The target is an SRPBCC domain-containing protein from Actinomycetota.

Target sequence: MAGSTGRNNDIISLRIVTQFPAEAARIFSIIGDGGQWPETLDPRILKRNPNSRVIAALADFSRPEFTIEPNTEGCEVTLLHDLIQNDEDRNEYQKLWSAWFKTINKRVTV

Starting nanobody, numbered sequentially along the chain: QVQLQESGGGLVQAGGSLRLSCAASGSISSNDVAGWYRQAPGKQREFVAISQKDRSRYAGSVKGRFTISRDNAKNTVYLQMNSLEPEDTAVYYCNVFPNEGEYWGQGTQVTVSA

Co-folded model of the target and the binder:
């Protein structure tokens, strides 16, 4: 089983896909506003494509990227959080993002 | 629109050094995030180094051997690569996020022979 893998195995990413029952523009109004992100993150927004994509850098140089795709049920958001330093941080980010997505879902559900 | 042009790649023996340059056609401030990535044949592009202001971070496989730096007067980002290994063979790309834009260079080939 074990064996030398490749170089850069210490780079970790996290992928979460969530369906929201709201239009892409409404989800973008939340995700594209760094001030609405969980307070502990303090993101620097690197890129906004209206209604479709947000890239940010966090203080640890990790890089969350949101892609928002409209569909018949509202929109699907893919988070790819790249450049995470270790498994402990990834686990903490998983919890943080999951909780935030639940909060967003409550806000956009009647 | 910002254009990025990498240079400084080439063929080098293991243990050697190269300095890559990434010249931007427009202004790059110290606040702009800049980085280097590489792609080996048959592999996905992977992170090498990133900087913002006076902070930087490196992939573990290159830490201590590679240094990212900037020259504000020339709108240029550098990657100094020391103690090169054959496993460092790849096309190296620079990446910059000025003014909420995302820009990539065309890449420069680095080949490290045993």
């Amino acid at each position: 089983m074990a064996g030398s893998t490749g170089r850069n195995n210490d780079i970790i990413s996290l992928r979460i896909v969530t369906q929201f029952p709201a239009e892409a523009a409404r989800i973008f109004s939340i995700i594209g506003d760094g001030g609405q992100w969980p307070e502990t993150l303090d993101p620097r927004i690197l890129k906004r494509n209206p209604n479709s994509r947000v890239i940010a850098a966090l203080a640890d140089f990790s890089r969350p990227e949101f892609t928002i795709e409209p569909n018949t049920e509202g929109c699907e958001v893919t988070l790819l959080h790249d450049l995470i330093q270790n498994d402990e941080d990834r686990n903490e980010y998983q919890k943080l993002w999951s909780a935030w997505f639940k909060t967003i879902n409550k806000r956009v559900t009647v | 629109q910002v254009q990025l042009q990498e240079s400084g790649g080439g063929l080098v023996q293991a243990g050697g050094s190269l300095r890559l340059s990434c010249a931007a056609s427009g202004s790059i401030s110290s606040n702009d995030v800049a980085g280097w990535y590489r792609q080996a044949p048959g592999k996905q592009r992977e992170f090498v180094a990133i900087s913002q202001k006076d902070r930087s971070r490196y992939a573990g496989s290159v830490k201590g051997r590679f240094t990212i730096s900037r020259d504000n007067a020339k709108n240029t980002v550098y990657l100094q690569m020391n103690s090169l290994e054959p496993e460092d063979t790849a096309v190296y790309y620079c990446n910059v996020f000025p003014n909420e834009g995302e820009y990539w260079g065309q890449g420069t080939q680095v080949t490290v022979s045993a």

All structures and binding outcomes here came from computer prediction, and none was measured in the laboratory.

## Mutant 1: F97M and E102D

We began in the binder's CDR3, where F97 rested on the target's L46 and I55, while E102 touched target K47 and formed a salt bridge with R53. With F97M and E102D, the modelled interface deteriorated sharply, and no reliable binding arrangement emerged. Losing the aromatic ring or shortening the acid could have been responsible. The starting design remained the running best.

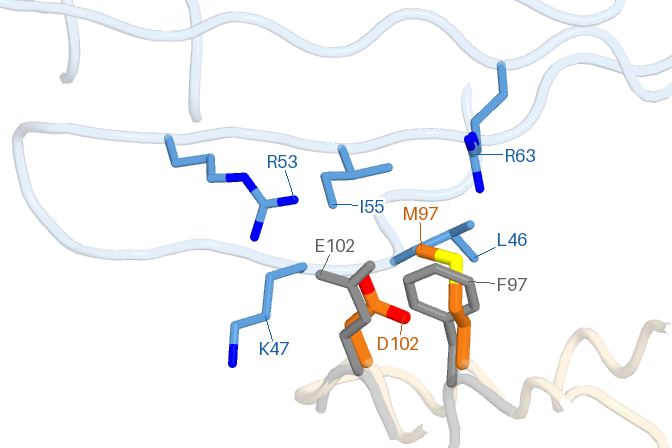
F97M and E102D laid onto the earlier pose near target L46, K47, R53 and I55, with old side chains gray, new ones orange and target residues blue. Throughout, dashed lines are the polar contacts of just the one model drawn; a bond that most other predictions lack is treated as absent in the text.

## Mutant 2: V33D and Q52H

In CDR1, V33 lay against target L46, and in CDR2, Q52 lay against target F61. Together, V33D and Q52H were expected to enhance affinity greatly, and this mutant became the running best.

D33 kept the L46 contact and formed a salt bridge with target R44, as the binder's N31 and D32 lost their bonds to that arginine. H52 touched both R44 and F61. Elsewhere, binder R57 gained a hydrogen bond to the target's D60 backbone, and F97 traded target I55 for R63. A well-placed acid and a ring probably suited the surface around R44, though their contributions could not be separated.

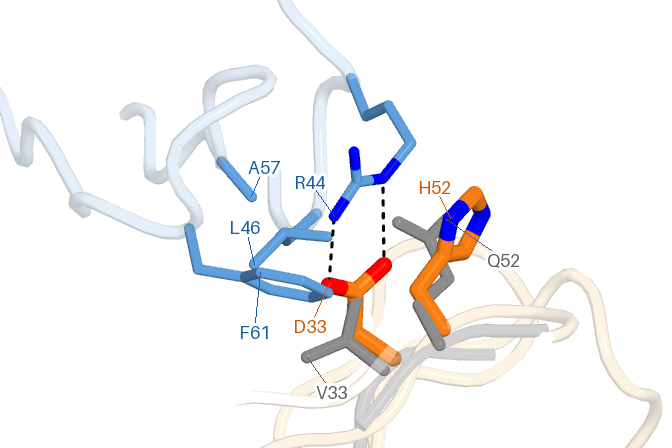
V33D and Q52H beside target R44, L46 and F61.

## Mutant 3: R57G

R57, in CDR2, hydrogen-bonded to the backbone of target D60 and L83, and nestled against F61, L83 and Q85. R57G alone was expected to reduce affinity severely. The binder had no dependable placement, presumably because glycine left no side chain to fill this site.

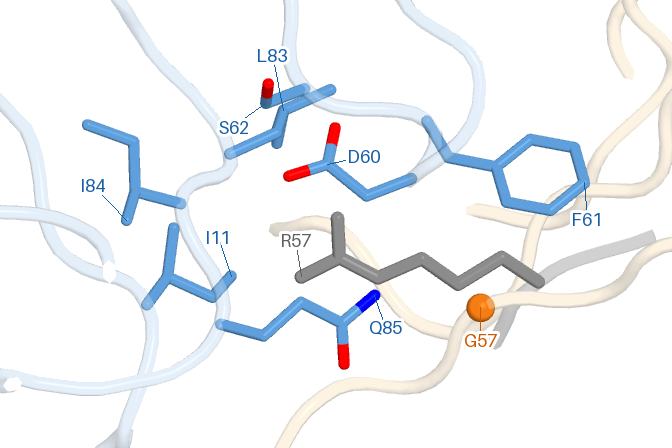
R57G near target D60, F61, L83 and Q85.

## Mutant 4: R57N and E102T

R57N replaced the same arginine, while E102T removed an acid that now paired with both K47 and R53 on the target. The modelled interface deteriorated. The binder sat differently, with N57 touching only target F61 and T102 hydrogen-bonding to the target's G6 backbone. Shorter reach at 57 and lost charge at 102 were both plausible causes.

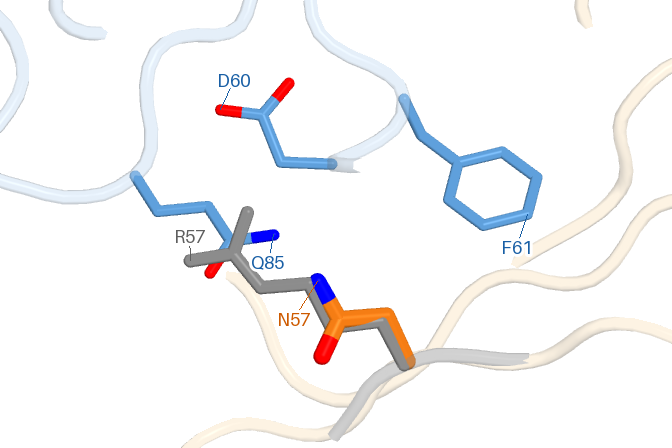
R57N near target D60, F61 and Q85, with the old binder laid onto the new pose.

## Mutant 5: D33W

Binder D33 paired with target R44 and touched L46. When D33W was tried, the modelled interface deteriorated badly. No convincing complex formed, which suggested that a bulky, uncharged ring fitted poorly where the much smaller valine and aspartate had been accommodated.

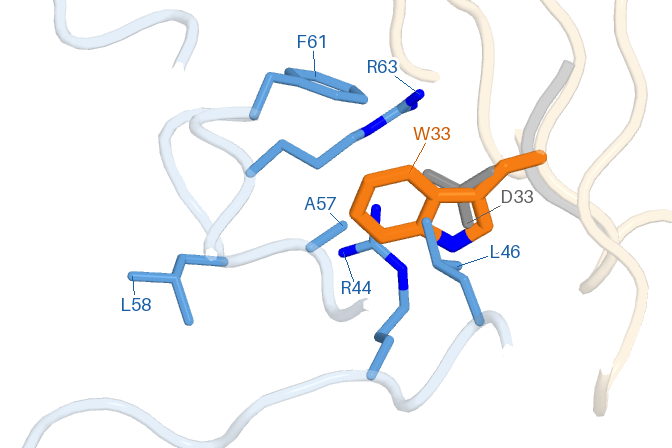
D33W laid onto the earlier pose near target R44, L46 and F61.

## Mutant 6: H52E and E102D

H52E replaced the ring lying against target R44 and F61, and E102D shortened the acid serving target K47 and R53. This pair was expected to reduce affinity greatly, and left the binder's position uncertain. Glutamate might have seemed a natural partner for R44, but it may have been a poor neighbour for F61. E102D could equally have contributed.

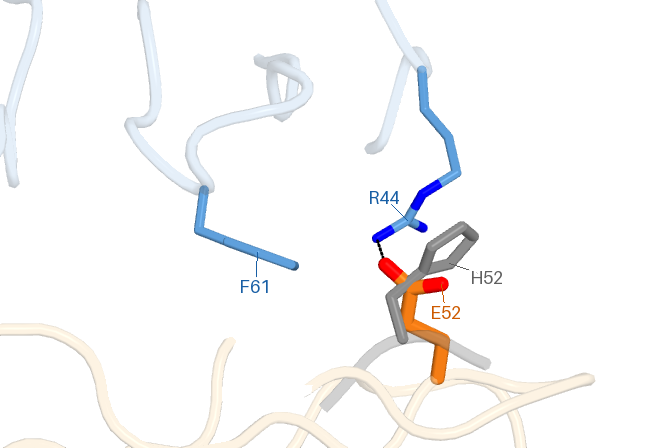
H52E beside target R44 and F61.

## Mutant 7: R57H and F97Y

R57H altered the arginine bonded to the target's D60 and L83 backbone, while F97Y added a hydroxyl to the ring touching target L46 and R63. The modelled interface deteriorated. H57 retained F61 and Q85 but lost L83 and both hydrogen bonds, and Y97 retained only L46. Thinner packing at either site may have explained the decline.

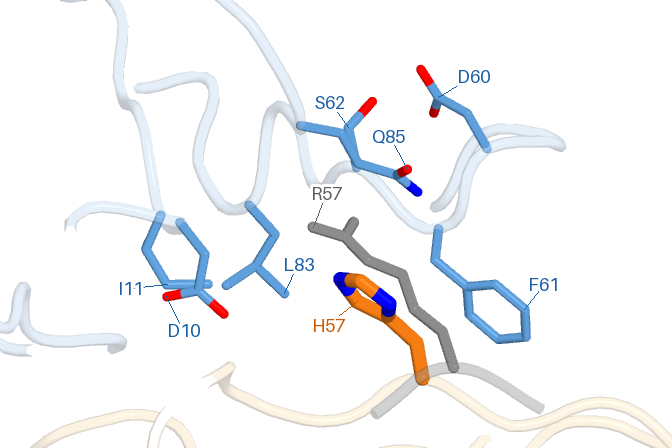
R57H near target D60, F61, L83 and Q85.

## Mutant 8: H52E and R57V

Binder H52 and R57 both leaned on target F61, and here they became glutamate and valine. The substitutions were expected to reduce affinity by a wide margin. No trustworthy arrangement was found, perhaps because two supports around that aromatic ring had changed at once.

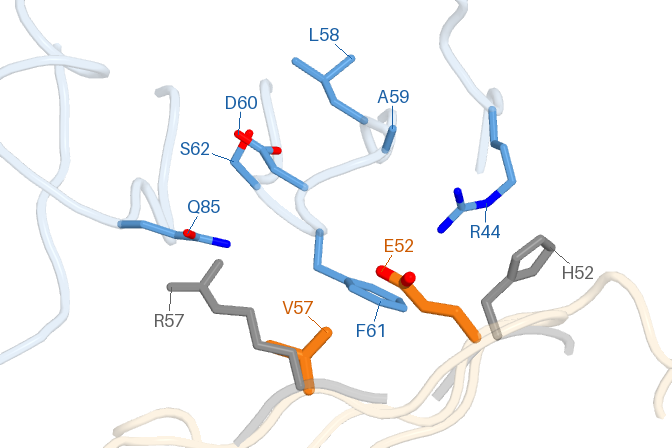
R57V and H52E laid onto the earlier pose near target R44, D60, F61 and Q85.

## Mutant 9: H52E and F97W

Next, H52E, beside target R44 and F61, accompanied F97W, which enlarged the ring on target L46 and R63. The modelled interface deteriorated steeply, leaving no settled position for the binder. Every mutant carrying H52E had now done this, casting suspicion on the glutamate and revealing little about the tryptophan.

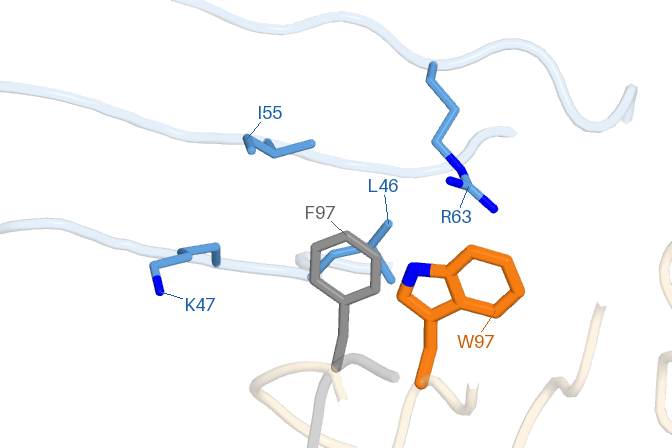
F97W near target L46, K47, I55 and R63.

## Mutant 10: A59E and E100Y

A59, in CDR2, only grazed target D10, whereas E100, in CDR3, formed a salt bridge with target R48. A59E with E100Y was expected to reduce affinity.

E59 touched target N9, but Y100 found no lasting partner. Binder F97 and P98 gained contacts with target I55 and L46, while binder D33, Y37 and F47 lost theirs with L46, R63 and L83, respectively. Losing the R48 charge pair was a plausible, unproven cause.

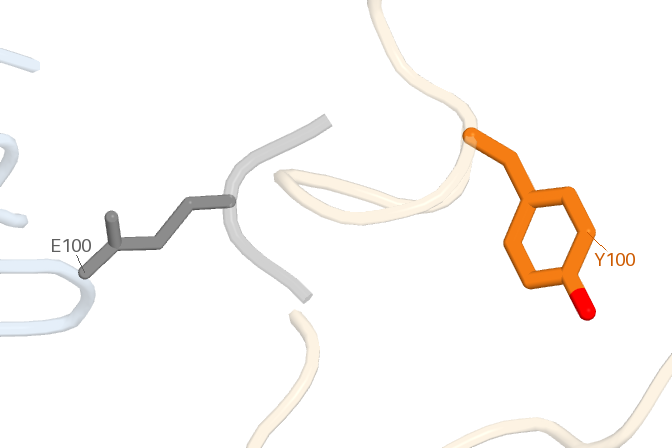
E100Y with the old binder laid onto the new pose and no target residue close enough to draw.

## Mutant 11: R57I and E102D

R57I removed the group bonded to the target's D60 and L83 backbone, and E102D again shortened the partner of target K47 and R53. A large deterioration of the modelled interface followed, with no credible binding arrangement. Isoleucine's branching close to the backbone may have fitted badly, although E102D had also appeared only in poor mutants.

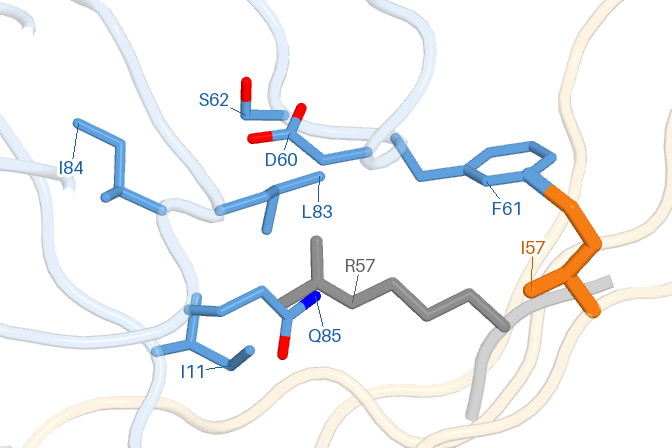
R57I near target D60, F61, L83 and Q85.

## Mutant 12: R55Y and R57I

In CDR2, R55 hydrogen-bonded to the target's A59 backbone and shared target F61 with binder R57. Making R55Y and R57I together was expected to reduce affinity drastically. The complex became ill-defined, possibly because both arginines' backbone bonds and flexible packing were given up together.

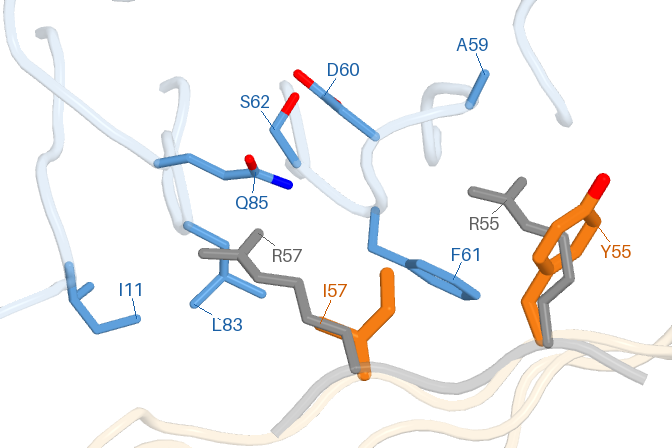
R57I and R55Y laid onto the earlier pose near target A59, D60, F61 and L83.

## Mutant 13: R57L and Y58F

R57L replaced the arginine spanning target D60, F61, L83 and Q85, while Y58F changed a CDR2 neighbour that scarcely reached target D10. The modelled interface held about level, and the running best stayed in place.

L57 lay against target I11, F61 and Q85, and F58 just brushed I11. Binder D33 gained a salt bridge with target R63, while E102 lost its bridge to K47. The arginine's hydrogen bonds were apparently dispensable here, perhaps offset by leucine's hydrophobic fit.

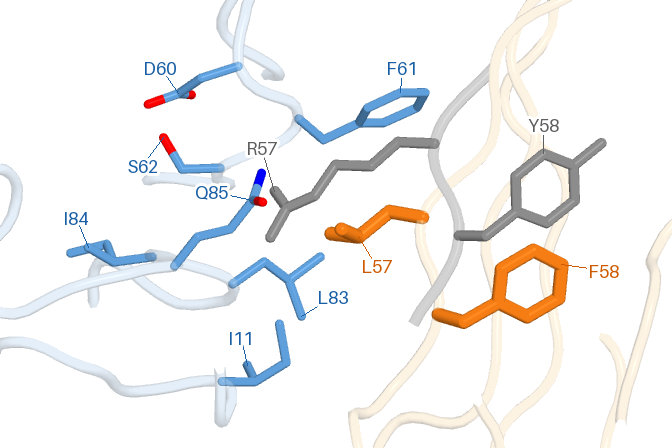
R57L and Y58F near target I11, F61, L83 and Q85.

## Mutant 14: F97W and P98K

Back in CDR3, F97 touched target L46 and R63, while P98 had no consistent target contact. With F97W and P98K, the modelled interface improved, and both substitutions entered the running best.

W97 spread across target L46, K47 and I55, while K98 made no steady contact. Binder E100 gained target L46, framework S61 and E85 reached target R7, and binder E102 let go of K47. The broader ring probably covered this strand surface better, though removing proline might also have reshaped the loop.

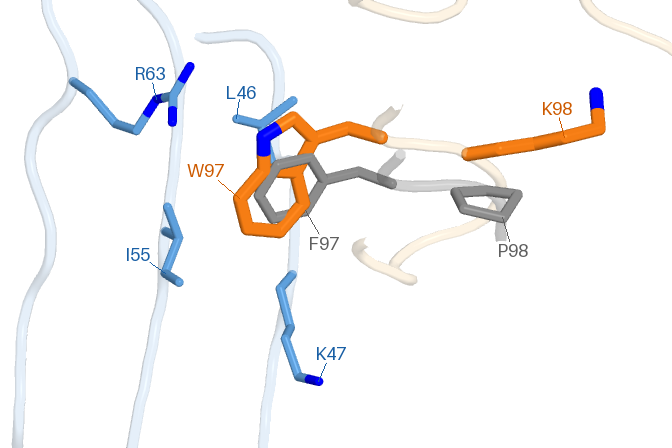
F97W and P98K near target L46, K47, I55 and R63.

## Mutant 15: H52A and W97D

H52A removed the ring against target R44 and F61, and W97D put a small acid where tryptophan had covered target L46, K47 and I55. The modelled interface deteriorated dramatically, and no binding position could be trusted. Stripping both patches of their packing, with a charge now facing hydrophobic residues, was the likely reason.

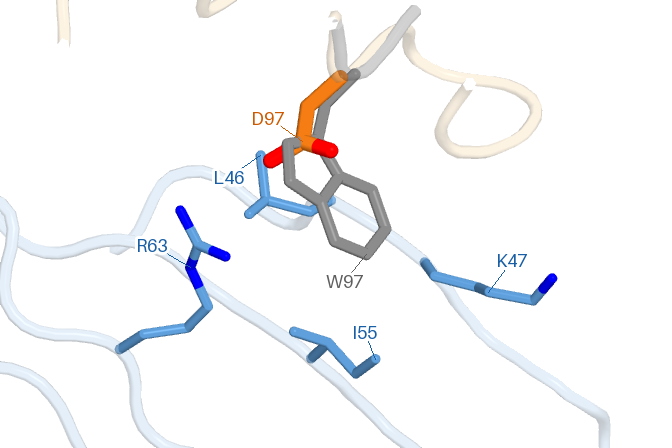
W97D laid onto the earlier pose near target L46, K47 and I55.

## Mutant 16: A34V

A34, in CDR1, had no sustained contact with the target. A34V was expected to leave affinity essentially unchanged and was not kept. Valine made no regular contact either, and the loss of the salt bridge between binder E85 and target R7 seemed to matter little.

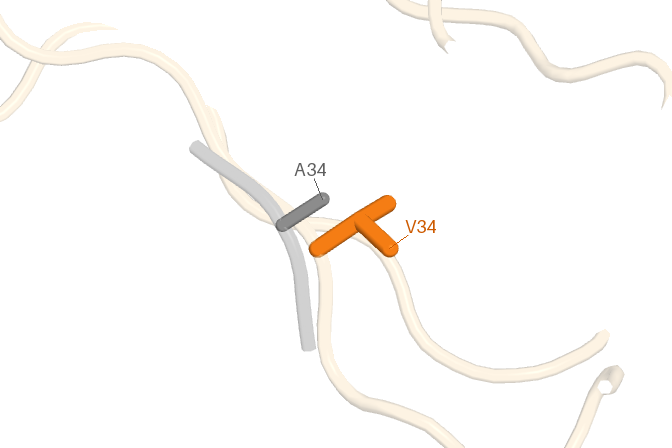
A34V, with no target residue close enough to draw.

## Mutant 17: I50L

I50, in CDR2, rested against target F61. I50L was expected to enhance affinity, and it joined the running best. L50 touched the same ring, while binder S61 and E85 no longer contacted target R7. The contacts did not explain the gain, though leucine's different branching may have fitted F61 more comfortably.

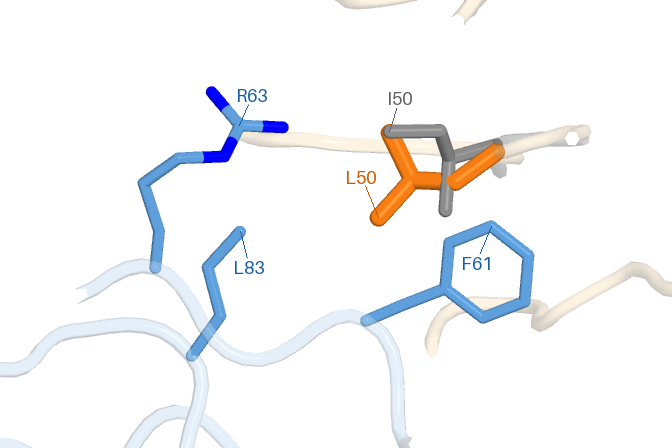
I50L near target F61, R63 and L83.

## What this target wanted

The best design overall carried V33D, Q52H, F97W, P98K and I50L. Its interface was confidently modelled, and it was expected to enhance affinity greatly over the start.

Final sequence: QVQLQESGGGLVQAGGSLRLSCAASGSISSNDDAGWYRQAPGKQREFVALSHKDRSRYAGSVKGRFTISRDNAKNTVYLQMNSLEPEDTAVYYCNVWKNEGEYWGQGTQVTVSA

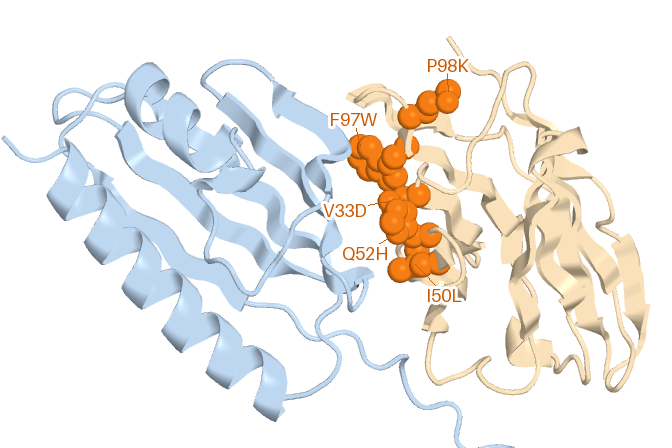
The final complex, with the target pale blue, the binder pale orange and side chains that differ from the start as orange spheres.

The predictions favored surrounding target F61 with the binder's L50, H52, R55 and R57, while framework F47 covered target I11 and L83. Position 57 did best with arginine bonding to the target backbone, although leucine was tolerated alongside Y58F. On the neighbouring surface, they favored tryptophan at 97 across target L46, K47 and I55, and acids at 33 and 100 facing target R44 and R48.

They argued most directly against glycine at 57 and tryptophan at 33. Glutamate or alanine at 52, other short or beta-branched residues at 57, nonaromatic residues at 97, and replacing E100 or E102 also looked unfavorable, though these were only tested in combination with other substitutions.